Engineer: A tyrosine set among phenylalanines marks the site on our target, a GyrI-like domain-containing protein from Bacillota.

The target sequence is: MEEIKAILESEEAMDDKLYAALSKKKKEISMQMMMYKNMLEQIDADMSAIRKGKSIMSYMEDIGIELVEVPKMYLLSIRKMIQEQDFPAEYGYCFEKLFKKMKEKNLTASAPPMVLFHGDEYSPFGLDTEFAVPINEYATGTRDFYPGLCLKTVVHGSYSQLSSVYAKQIEWAENEGYENCNALYEVYVTSPSEVLQESDFITEVYYPVKKILKK

The starting design, a 69-residue minibinder, is: SKKEKQKILITLQYGMSGMAFMYQFLMDAAENTDDEEEKEKLMEMAEQIMAEINEMLELAKRIYEEDDE

Predicted structure:
Amino acid sequence: MEEIKAILESEEAMDDKLYAALSKKKKEISMQMMMYKNMLEQIDADMSAIRKGKSIMSYMEDIGIELVEVPKMYLLSIRKMIQEQDFPAEYGYCFEKLFKKMKEKNLTASAPPMVLFHGDEYSPFGLDTEFAVPINEYATGTRDFYPGLCLKTVVHGSYSQLSSVYAKQIEWAENEGYENCNALYEVYVTSPSEVLQESDFITEVYYPVKKILKK
Amino acid sequence: SKKEKQKILITLQYGMSGMAFMYQFLMDAAENTDDEEEKEKLMEMAEQIMAEINEMLELAKRIYEEDDE
């Protein structure tokens, strides 16, 4: 019996060692991905410095900035001031409320859920945030939203890229003589049944703009 | 510069929003799966995202508290 117990305990120790090795390998792969991401960002910055004002098409190809016209939509939404530390809980709570309301009113989404940012200055006291679901029809409690001409970027995978995407969109707009003219927003394209890993996430980032015609 | 500092800070704040969505999405998926291995993987992914959110919060706090040039 003692030999059997020793074998079983050895098997448990082996399972723990295997789990630790797999976890370490996963962290190593994640670090390598971050390193490649940082290298790409530095390469993009160097290329931007060389091509500034000369080849915007090459820059757009690298980061996927596209000018698009976005038509009017109807939003079922919740808008509130949210402090940074509250983002995860508020995202869960607000979308749960929106989904529940859609079910109660028998409303059909016309596009994936989205979040709009109405603030253009950082504040530790909060960001004016609107959680929204586009719907097929106008209903009580909905609002119109017409983003118009937008910079659009499609982001695959790590959400740490989003800060870089925003920074590049803002830089692109300034360099090309555009200014922000409406709430910027994120569209969460990935459905729950499609996510097996972080790289499966697809987010569309929209930065509404207008051309600066003259001073 | 104060303008550049604001641009950095607001883009970090926007970036954290997408990470917050991914976190809640993974937590919801973990609660709804019958597969215990899949649940554990989803929870581990969510924990990694929350750790990155906290790192970005710390970075934003440090940048915000620095004096402008």

Analyst: That is target Tyr91, which meets the first of the binder's two helices. All structures and outcomes here are computed, and none is measured. Each trial is compared with the reference, the best design so far.

Engineer: How does L9W+A20S+F21N+Q24K fare?

Analyst: It underperforms the start by a wide margin in silico and is dropped. Originally, binder Leu9 touches target Tyr122, while binder Ala20, Phe21 and Gln24 gather around target Tyr91. More polar side chains may suit that aromatic patch poorly, but the variant has no reliable pose to show it.

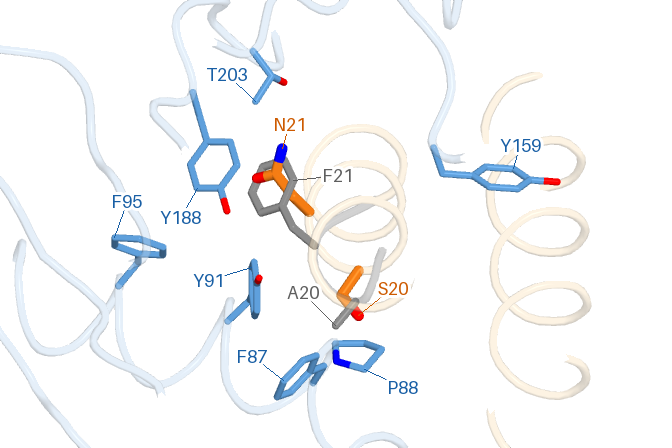
F21N and A20S near target Phe87, Tyr91 and Phe95, with old side chains gray, new ones orange and target residues blue. Dashes in these pictures mark polar contacts in a single prediction; the discussion ignores those that don't recur across predictions.

Engineer: What about G18M+Y23L+Q48E?

Analyst: This underperforms, so the start stays. Binder Gly18 grazes target Tyr159 and Glu186, binder Tyr23 rests on target Pro88, and binder Gln48 has no lasting partner. Methionine may lack room where glycine sits, though the variant cannot be placed with confidence.

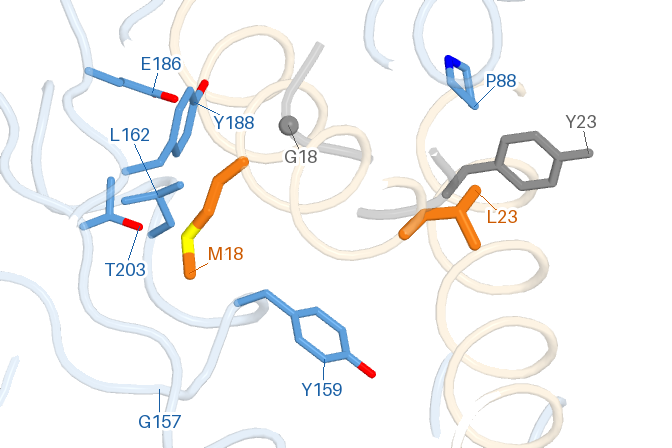
G18M and Y23L with target Pro88, Tyr159 and Glu186.

Engineer: And M22Q+F25M?

Analyst: The pair outperforms the start in silico and becomes the reference. Binder Gln22 keeps methionine's contacts with target Tyr159 and Phe201. Binder Met25 trades target Val195 for Thr190, retaining Ser191, Pro192 and Phe201. A flexible chain may follow this loop better than a ring, but neither substitution is tested alone.

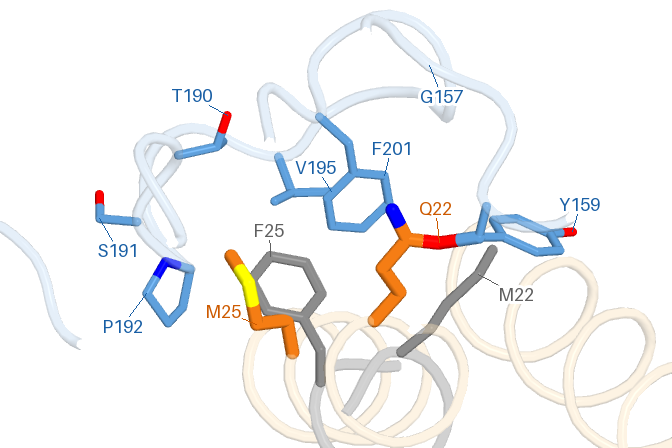
F25M and M22Q with target Tyr159, Thr190, Pro192 and Phe201.

Engineer: What does L12H+F21N+I49V do?

Analyst: It outperforms the reference, and all three carry forward. Binder His12 reaches target Met34, where leucine only brushed Ser163. Binder Asn21 exchanges target Phe95 for Tyr159 while keeping Tyr91 and Tyr188, and binder Val49 lets go of target Tyr159. An amide may suit those tyrosine hydroxyls; evidently F21N does not always bring the first trial's setback.

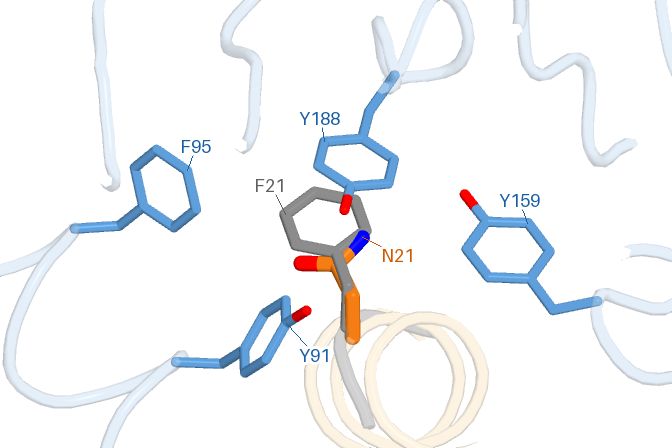
F21N among target Tyr91, Phe95, Tyr159 and Tyr188.

Engineer: How about N21F+Q22M+M25F?

Analyst: Restoring these starting residues underperforms in silico, so the reference holds. The pose shifts: binder position 21 loses target Tyr159, position 22 loses its hydrogen bond to that residue's backbone, and position 25 keeps only target Pro192. Greater hydrophobicity alone seems insufficient here.

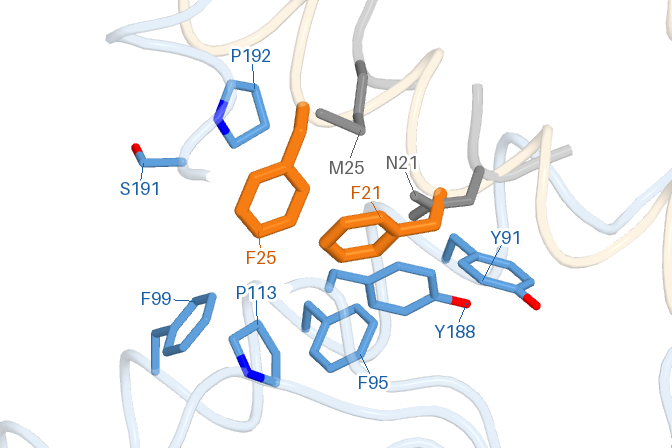
M25F and N21F with target Tyr91, Tyr188 and Pro192.

Engineer: What comes of Q6K+N21L+E52Q?

Analyst: It underperforms heavily and is discarded. Binder Lys6 swaps a hydrogen bond to the target Tyr122 backbone for a salt bridge with Glu121. Binder Gln52 loses the salt bridge to target Lys37. Binder Leu21 keeps asparagine's neighbours but lacks its polar group. Any of these changes could contribute.

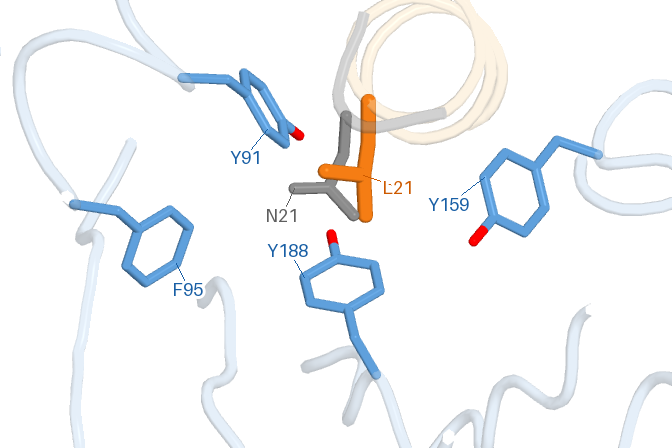
N21L with target Tyr91, Tyr159 and Tyr188.

Engineer: And K7R+R62K?

Analyst: The result is about level, and neither is adopted. Binder Arg7 preserves the salt bridge to target Glu174 and adds contact with Ile170. Binder Lys62 skims target Ser30, whereas arginine lay near the like charge of target Lys26. Both substitutions conserve charge, which may explain the tie.

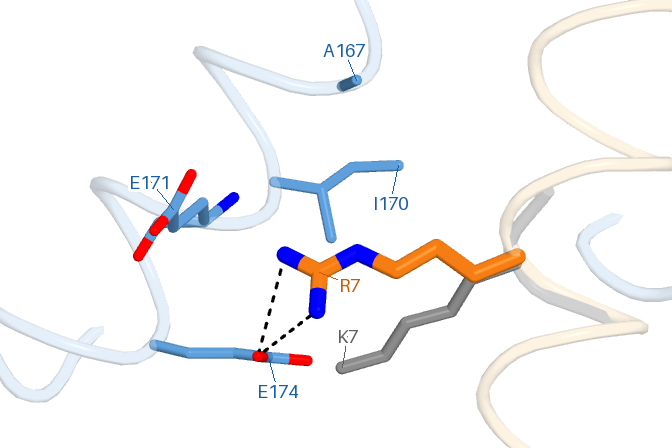
K7R beside target Ile170 and Glu174.

Engineer: What happens with Y14D+G18W+A60I+D67Q?

Analyst: In silico it underperforms severely, and nothing is kept. Binder Tyr14 normally nestles against target Phe117, Leu127, Tyr166 and Leu184, while the other three positions make only glancing contact. A charge in that hydrophobic pocket, or bulk replacing binder Gly18, could be costly, but no dependable pose emerges.

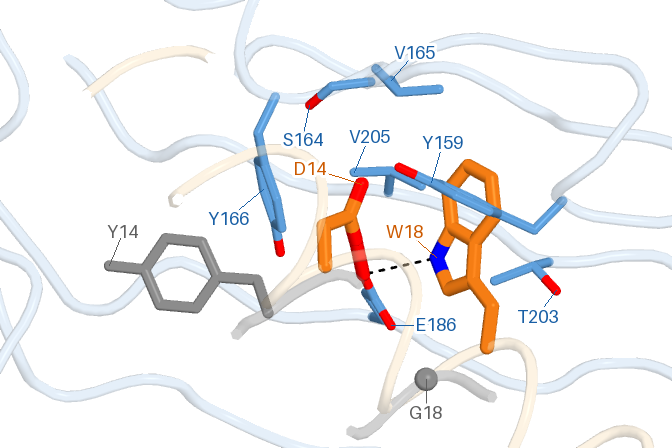
G18W and Y14D with target Tyr159, Tyr166 and Glu186.

Engineer: How does L9F+I63R compare?

Analyst: It greatly underperforms the reference, which stays. Binder Phe9 spreads beyond leucine's partner, target Tyr122, along the adjoining loop, and binder Gln6 loses its hydrogen bond there. On the second helix, Arg63 gives up isoleucine's fit against target Met31 and Met34. Crowding at the loop or charge beside the methionines may be responsible.

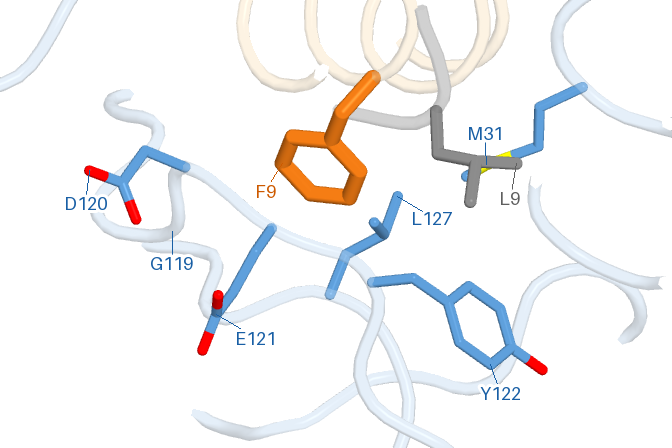
L9F with target Asp120, Glu121, Tyr122 and Leu127.

Engineer: What about Q22E+E52Q+E55T?

Analyst: Performance is essentially unchanged, as is the reference. Binder Glu22 adds a hydrogen bond to target Ser158 but sits near the negative Glu198, effects that may cancel. Binder position 55 stays out of contact. Binder Gln52 again loses target Lys37, suggesting that this salt bridge is dispensable.

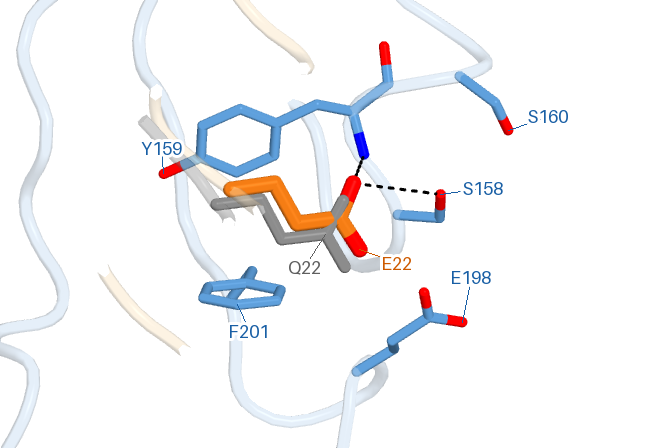
Q22E with target Ser158, Tyr159 and Glu198.

Engineer: And K7R+S17G+L26Y?

Analyst: This set outperforms in silico and is the new reference. Binder Arg7 again adds target Ile170, and binder Tyr26 reaches target Val195 as well as Phe201. Binder Gly17 sheds serine's side-chain contacts but keeps the backbone hydrogen bond to target Tyr91. The helix may settle differently, since binder Asn21 and Gln24 gain hydrogen bonds to target Tyr159 and Pro88, respectively.

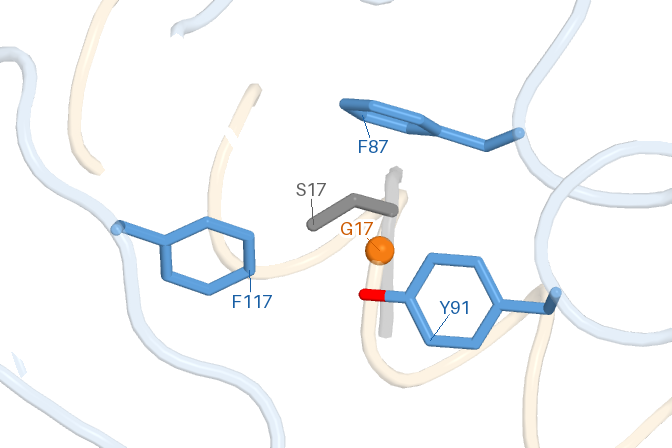
S17G with target Phe87, Tyr91 and Phe117.

Engineer: What does Q6L+E58R give?

Analyst: It underperforms and is set aside. Binder Leu6 still touches target Tyr122 but cannot make glutamine's hydrogen bond to its backbone. Binder position 58 has no steady partner either way, so the lost bond is the likelier cause.

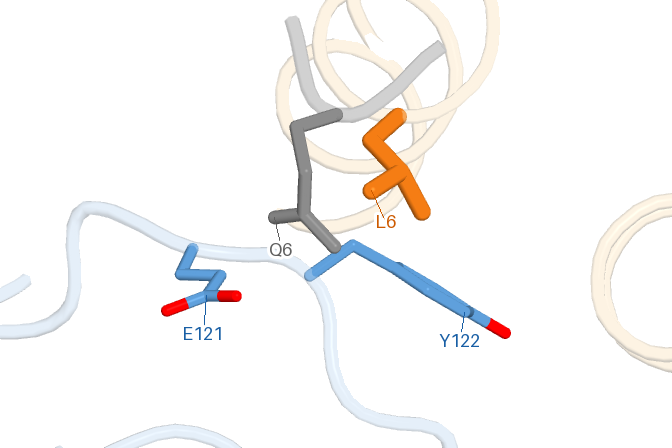
Q6L beside target Glu121 and Tyr122.

Engineer: How about M19I+A20P+R62K?

Analyst: The variant underperforms sharply, leaving the reference in place. Binder Ile19 keeps target Tyr159 but loses Ser160, and binder position 62 remains unengaged. Binder Pro20 retains alanine's partners, target Phe87, Pro88 and Tyr91. However, proline lacks the backbone hydrogen a helix needs, and distortion could explain why binder Gln22 and Gln24 lose hydrogen bonds.

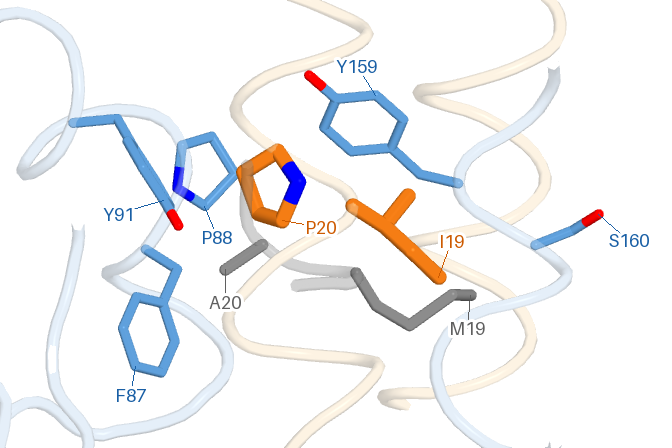
A20P and M19I with target Phe87, Pro88, Tyr91 and Tyr159.

Engineer: What comes of N21W+D28M+A60I+R62F?

Analyst: It outperforms the reference in silico, and all four are kept. Binder Trp21 retains asparagine's tyrosine contacts and hydrogen bond to target Tyr159, adding Phe95, Pro113 and Pro192. Binder Met28 moves from target Pro192 to Gly92 and Glu96. Binder Ile60 settles on target Tyr122, which alanine only grazed, and binder Phe62 newly lies along target Lys26, Lys27 and Ser30. Fuller packing plausibly helps, though the credit cannot be divided.

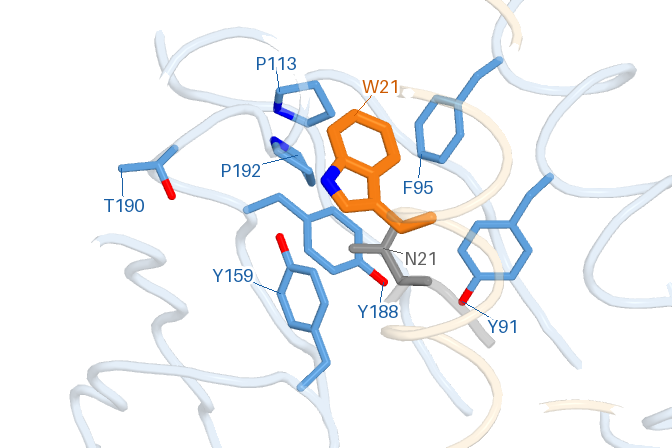
N21W among target Tyr91, Phe95, Pro113, Tyr159 and Tyr188.

Engineer: And G15Q+N32L+L57R?

Analyst: It roughly ties and is not adopted. Binder Gln15 hydrogen-bonds to target Ser163, which glycine scarcely reached, and binder Leu32 gains target Pro192 and Ser193. Binder Arg57 keeps target Glu84 and Gln85. Meanwhile, binder Trp21, Gln22 and Tyr26 lose target Pro192, perhaps offsetting the gains.

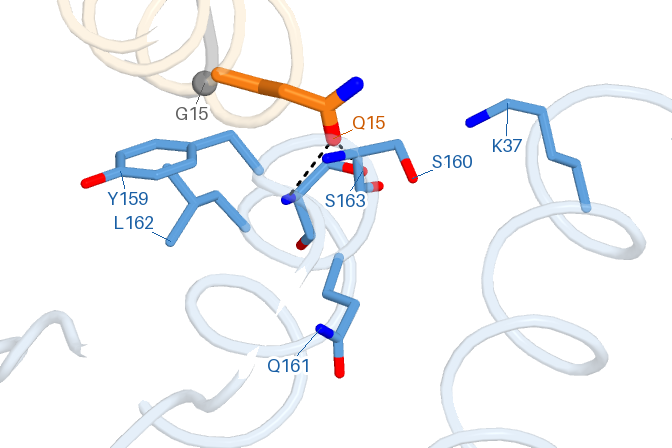
G15Q with target Tyr159, Ser160, Leu162 and Ser163.

Engineer: How does Y14L+A29L+F62L+E69Y fare?

Analyst: It performs on a par with the reference, which stands. Binder Leu14 keeps target Phe117, Tyr166 and Leu184 but loses Leu127 and the hydrogen bond to Gly119, so hydrophobic filling may matter more than that bond. Binder Leu29 closes on target Ser193, binder Leu62 keeps only target Lys26, and binder position 69 stays free.

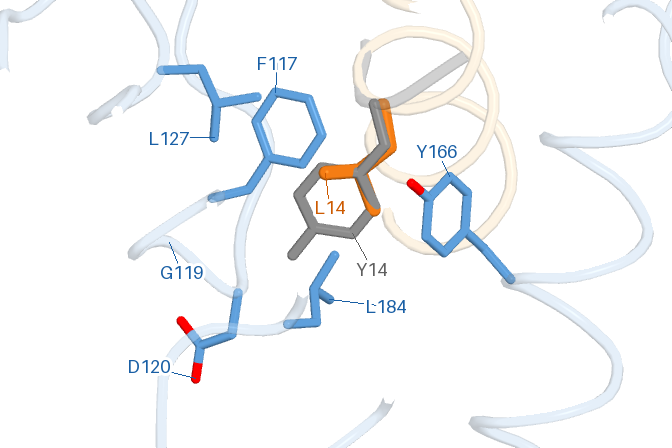
Y14L with target Phe117, Tyr166 and Leu184.

Engineer: Which design is best overall?

Analyst: The one produced by N21W+D28M+A60I+R62F, which far outperforms the start in silico and has a confidently predicted interface. Altogether it carries K7R+L12H+S17G+F21W+M22Q+F25M+L26Y+D28M+I49V+A60I+R62F.

Its sequence is: SKKEKQRILITHQYGMGGMAWQYQMYMMAAENTDDEEEKEKLMEMAEQVMAEINEMLELIKFIYEEDDE

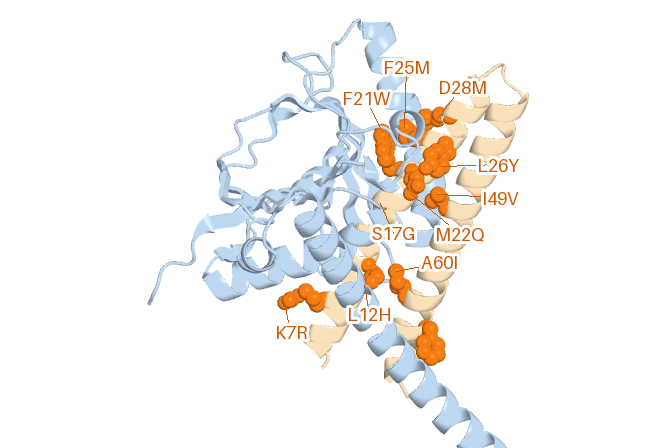
The final complex, with the target pale blue, the binder pale orange and side chains that differ from the start as orange spheres.

Engineer: So what does this target want from a binder?

Analyst: Because the substitutions come in groups, each preference is an inference. The predictions favor a first helix that fills the aromatic site, with tryptophan at binder position 21 combining broad packing around target Tyr91 with a hydrogen bond to Tyr159. They favor tyrosine or leucine at binder position 14 and small residues at 17, 18 and 20.

Around that core, they favor glutamines at binder positions 6, 22 and 24 for hydrogen bonds, a positive residue at 7 facing target Glu174, and methionine and tyrosine at binder positions 25 and 26 beside target Pro192. On the second helix, hydrophobic side chains at 60, 62 and 63 cover target Tyr122 and the target helix running from Lys26 to Met34.

The things to avoid in the binder, by these predictions, are charge at 14 or 63, bulk at 18, large aromatics at 9 and proline at 20. New contacts that displace existing ones need not improve predicted binding.